User: The target is a thioredoxin-like fold domain-containing protein from an Anaerolineaceae bacterium: MDTLTVYIADDCWSCAETQRILEDVVPQFPNLLLNLVNTAEQPLPENVFAVPTYLLNGKIISLGNPTREALEKRLASIAAK

The starting binder is a nanobody: DVQLVESGGGSVQAGGSLRLSCAASGKIYDSYLMGWFRQAPGKEREGVAAGLRSGTERYYADSVKGRFTVSLDNAENTVYLQMNSLKPEDTALYYCAAVDIGGPADDGNDTWDYWGQGTQVTVSS

Where do they meet?

Advisor: The nanobody covers the target's K59 to L63 strand, the loop bearing N47 and F49, and nearby L56, N57 and helical R74. CDR3 supplies much of the interface, helped by CDR1, CDR2 and the framework. Numbering is sequential along each chain and follows no antibody scheme. All structures and binding outcomes here are predictions, untested by experiment.

User: The starting design is our template, the best so far. What does D to K at position 113 do?

Advisor: Computed binding is essentially unchanged, and the template keeps D113. This CDR3 aspartate forms a salt bridge with target K59, whereas lysine finds no lasting partner. Binder T111 gains contact with K59, and binder A105 loses its backbone hydrogen bond to target N57. The salt bridge appears dispensable here.

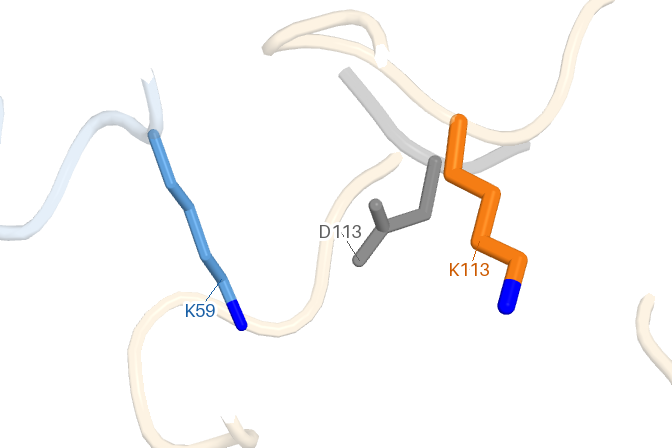
D to K at position 113 beside target K59, with the old side chain gray, the new one orange and target residues blue. The close-ups each come from a single predicted structure, whose polar contacts are dashed; the text goes by what most predictions agree on, which may be fewer bonds.

User: What about W to S at position 112?

Advisor: This is predicted to weaken binding. In CDR3, W112 lies against target I60 and hydrogen-bonds to the backbone of target N47. With serine, the nanobody cannot be placed reliably. Such a short side chain probably cannot do both jobs of the indole ring.

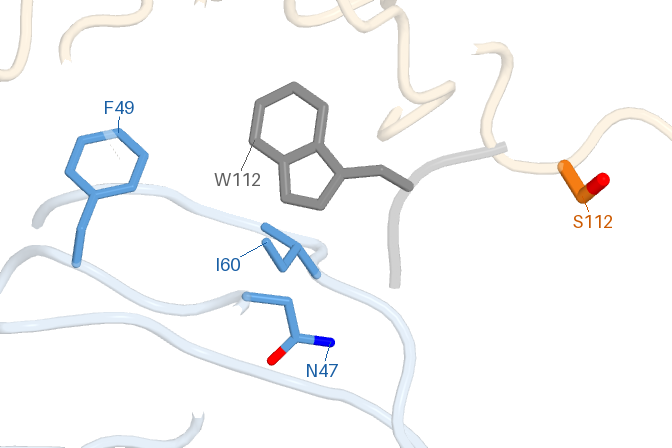
W to S at position 112, overlaid on the earlier pose, with target N47, F49 and I60.

User: And I to F at position 101, also in CDR3?

Advisor: The variant is less likely to bind, by the model. I101 nestles against target I60 and I61 while its backbone hydrogen-bonds to target R74. Phenylalanine leaves the binding arrangement uncertain. Both side chains are hydrophobic, so the rigid ring may be a poor match in size or shape.

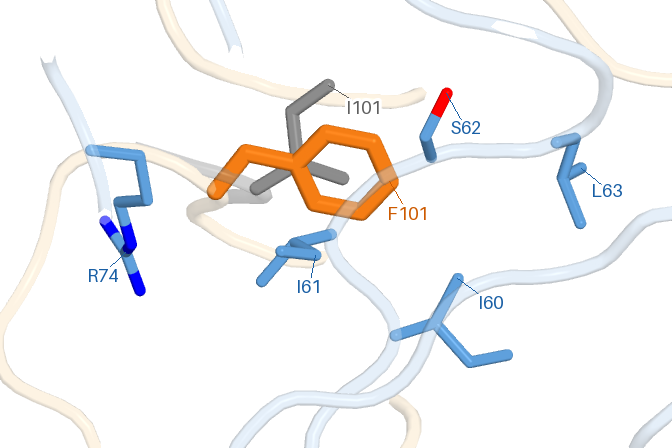
I to F at position 101, with target I60, I61, S62, L63 and R74.

User: How does Y to T at position 59 fare?

Advisor: It is predicted to stabilize the complex, and T59 enters the template. The CDR2 tyrosine touches target L63 and hydrogen-bonds to its backbone. Threonine gives up that bond but rests against both target F49 and L63, while binder T111 loses its contacts with target N47. A compact side chain may fit this hydrophobic patch better.

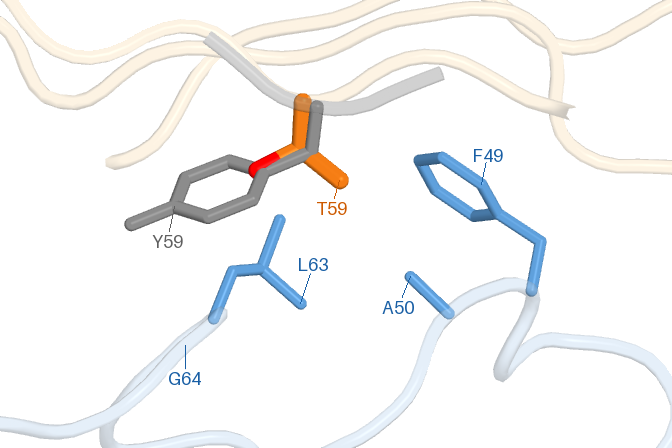
Y to T at position 59, with target F49, A50, L63 and G64.

User: The next trial is A to L at binder position 50. What happens?

Advisor: Computed binding goes down sharply. The CDR2 alanine sits against target F49, and with leucine no dependable pose emerges. The likely reading is that there is room for a methyl group and little more.

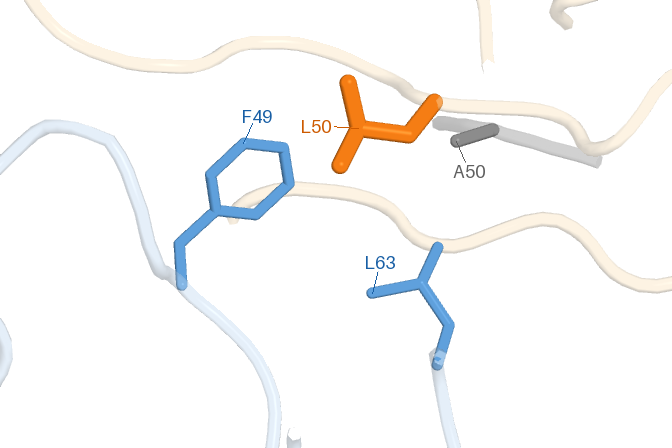
A to L at binder position 50, with target F49 and L63.

User: What comes of A to G at position 105?

Advisor: A predicted loss. Glycine preserves this CDR3 position's backbone hydrogen bond to target N57 but lacks the methyl group that meets target L56. Binder A50 also parts from target F49, and binder T59 from target L63. Reduced hydrophobic contact and a looser loop could both contribute.

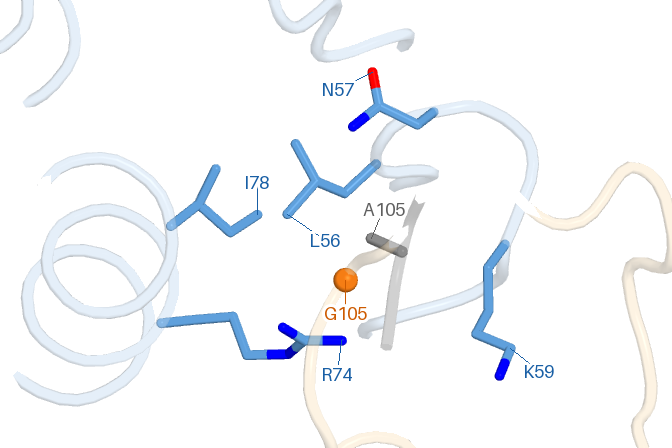
A to G at position 105, with target L56, N57, K59, R74 and I78.

User: And G to Y at position 103?

Advisor: The substitution is predicted to destabilize the complex. G103, in CDR3, hydrogen-bonds through its backbone to target R74, while the tyrosine variant has no trustworthy placement. The loop may need glycine's small size or conformational freedom.

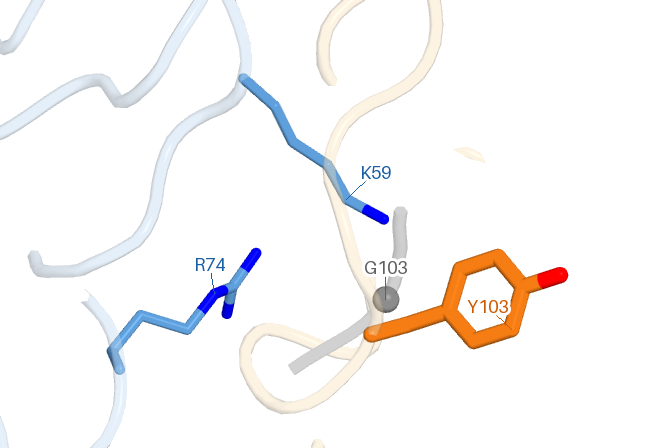
G to Y at position 103, with target K59 and R74.

User: What about G to L at position 103?

Advisor: Computed binding goes down, so G103 stays. Leucine retains the backbone hydrogen bond to target R74, which means the contacts do not explain the loss.

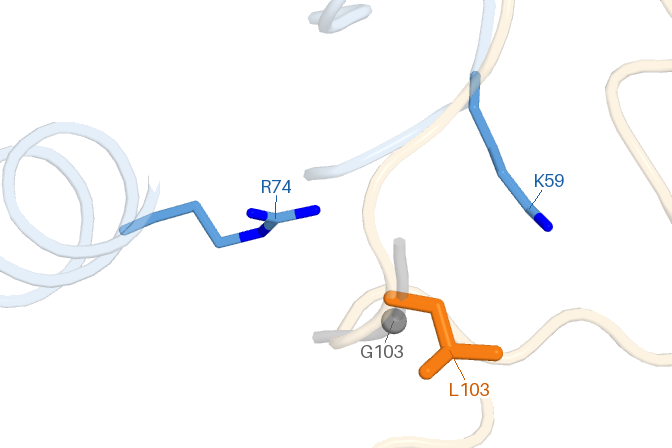
G to L at position 103, with target K59 and R74.

User: Next door, what does G to L at position 102 do?

Advisor: It is predicted to strengthen binding, and L102 joins the template. Glycine and leucine alike only graze target R74, so there is no new contact to credit. Leucine might limit the flexibility of CDR3, though that is conjecture.

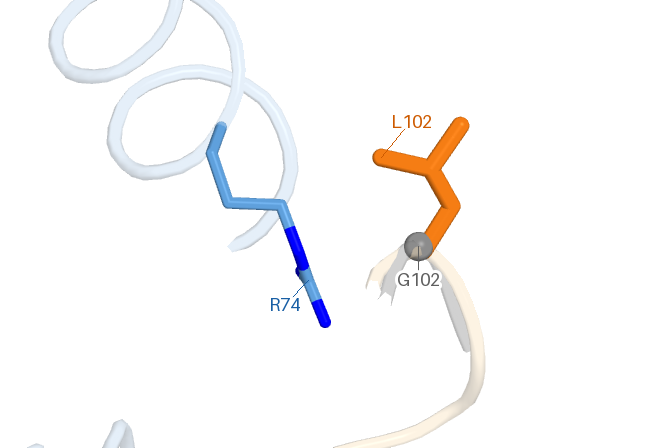
G to L at position 102, with target R74.

User: On that template, how does G to D at position 103 fare?

Advisor: It brings a predicted loss. The backbone hydrogen bond to target R74 disappears, and aspartate makes no persistent contact. CDR3 contacts also shift: binder V99 leaves target K59, binder A105 leaves target L56, and binder P104 trades its backbone bond to K59 for packing. Binder D110 gains hydrogen bonds to target N47 and K59, apparently without making up the difference.

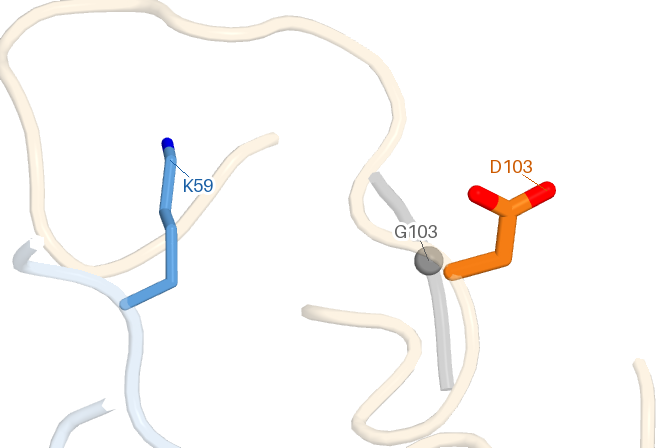
G to D at position 103, with target K59.

User: And G to Y at position 103, now alongside L102?

Advisor: By the model, this variant is less likely to bind. Tyrosine has no stable contact, and the backbone bond to target R74 passes to binder L102. Binder V99, P104 and A105 change as in the aspartate trial, while binder D107 gains a salt bridge with target K59. Aromatic, aliphatic and acidic replacements all fall short, suggesting that glycine itself suits this point in the loop.

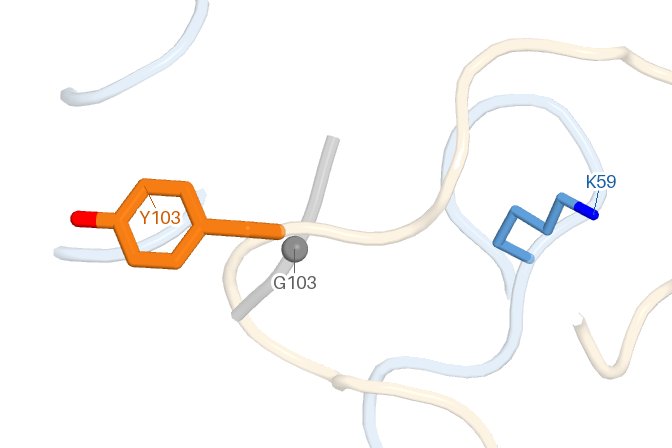
G to Y at position 103 in the L102 template, with target K59.

User: What follows from P to D at position 104?

Advisor: Computed binding goes up, and the template takes D104. Proline's backbone hydrogen bond to target K59 is lost, and aspartate only brushes target K59 and K81. Further along CDR3, T111 gains contact with target N47 and a hydrogen bond to the backbone of target G58. Removing proline's constraint may let the loop settle, and a negative charge near lysines may help.

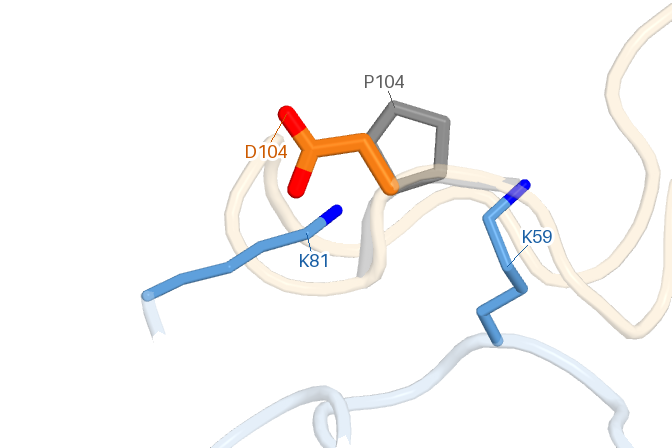
P to D at position 104, with target K59 and K81.

User: In CDR1, what about L to R at position 33?

Advisor: That is predicted to destabilize the complex severely. L33 rests on target I60 and L63, and the arginine variant yields no reliable pose. Burying a long, charged side chain against these hydrophobic residues is probably costly.

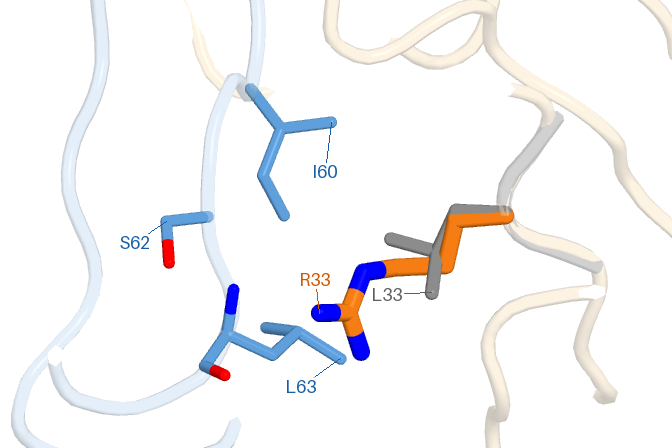
L to R at position 33, overlaid on the earlier pose, with target I60, S62 and L63.

User: The next trial combines L to I at position 33, A to V at position 105 and G to E at position 108. What is the result?

Advisor: Together they give a predicted gain, and all three enter the template. Binder I33 keeps target L63 but loses I60. Binder V105 lies against target L56, N57 and I78, though without alanine's backbone bond to N57. Binder E108, like the glycine, hardly reaches N57.

Elsewhere in CDR3, backbone hydrogen bonds form from D100 to target K59 and from D106 and N109 to target N57. Binder T59 loses target L63. Valine's larger hydrophobic surface is a plausible contributor, but no substitution is tested alone, so none can take the credit.

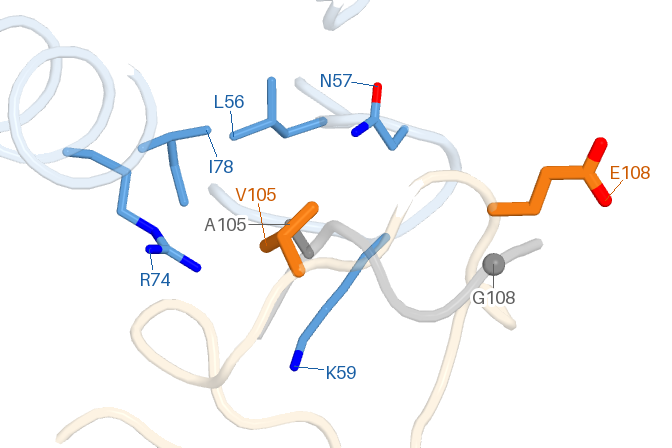
A to V at position 105 and G to E at position 108, with target L56, N57, K59, R74 and I78.

User: What does N to D at position 109 do?

Advisor: Binding is predicted to weaken. N109, in CDR3, hydrogen-bonds to the backbone of target N57 and leans on target K59, whereas aspartate holds no steady contact. Binder D100 loses its bond to K59, binder I101 leaves target I60, and binder V105 exchanges target I78 for K59. Asparagine's side chain can donate a hydrogen bond and aspartate's cannot, which may outweigh any attraction to the lysine.

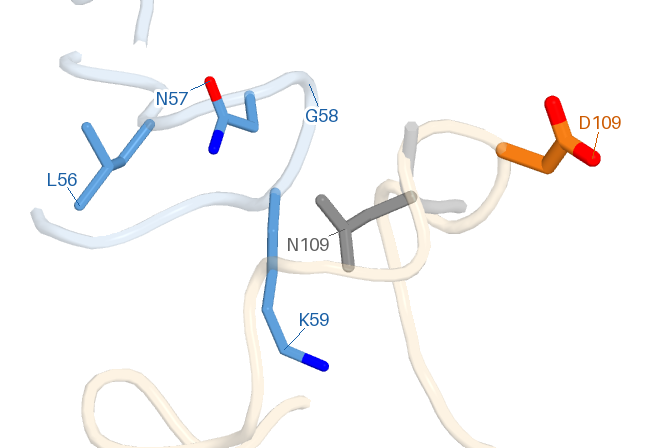
N to D at position 109, with target L56, N57, G58 and K59.

User: How about E to S at position 108, D to H at position 110 and T to H at position 111 together?

Advisor: The predicted loss is large. In CDR3, positions 108 and 110 stay at the fringe of the interface. H111 keeps threonine's contact with target I60 and its bond to target G58, and swaps target N47 for V48 and L55, but the backbone pairing with I60 is gone. Binder V99 and D100 lose target K59 and binder I101 loses I60, although binder V105 gains K59. A bulky histidine may disturb the loop, and removing negative charges near K59 may hurt, but this trial cannot separate the causes.

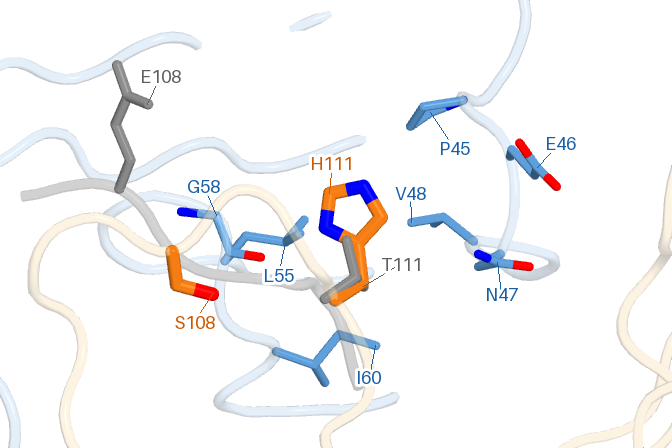
T to H at position 111 and E to S at position 108, with target residues including N47, V48, L55, G58 and I60.

User: And I to D at position 101?

Advisor: The model makes this variant far less likely to bind. Where isoleucine covers target I60 and I61 and bonds through its backbone to target R74, aspartate gives no credible pose. A charge is presumably hard to bury here. Taken with the phenylalanine trial, this suggests the position needs both hydrophobicity and a suitable shape.

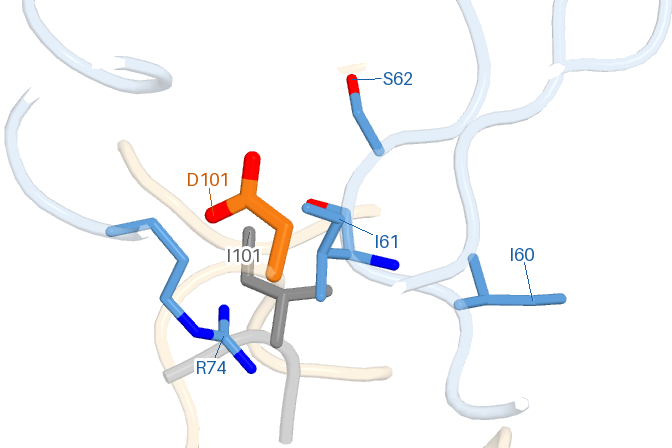
I to D at position 101, with target I60, I61, S62 and R74.

User: Which design is best overall?

Advisor: It is the template carrying I33, T59, L102, D104, V105 and E108: DVQLVESGGGSVQAGGSLRLSCAASGKIYDSYIMGWFRQAPGKEREGVAAGLRSGTERTYADSVKGRFTVSLDNAENTVYLQMNSLKPEDTALYYCAAVDILGDVDDENDTWDYWGQGTQVTVSS

Its computed binding is far better than the starting design's, and its interface is predicted with confidence. In this complex, binder D104 makes a backbone hydrogen bond to target K59, and framework residues R45 and W115 contact target N47.

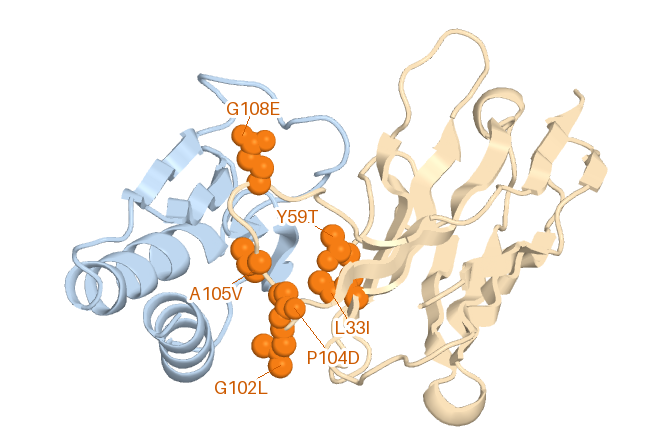
The whole final complex, with the target pale blue, the binder pale orange and side chains that differ from the start as orange spheres.

User: What does this target want from a binder?

Advisor: The predictions favor closely fitting, largely nonpolar side chains over target F49, I60, I61 and L63. On the binder, that means isoleucine at 101, tryptophan at 112, leucine or isoleucine at 33, a small alanine at 50 and a compact threonine at 59. Valine at 105 reaches target L56 and I78, though it is favored only as part of a combination.

They also favor a CDR3 that can hydrogen-bond along target N57 to I60 and to R74, with glycine at 103, asparagine at 109 and, less certainly, threonine at 111. Leucine at 102 and aspartate at 104 are preferred, possibly through loop shape, while the salt bridge at 113 seems to matter little.

The changes to avoid, by these predictions, are charge at 33 or 101, extra bulk at 50, 101 or 103, smaller side chains at 105 or 112, and aspartate at 103 or 109, even with the target's basic residues close by.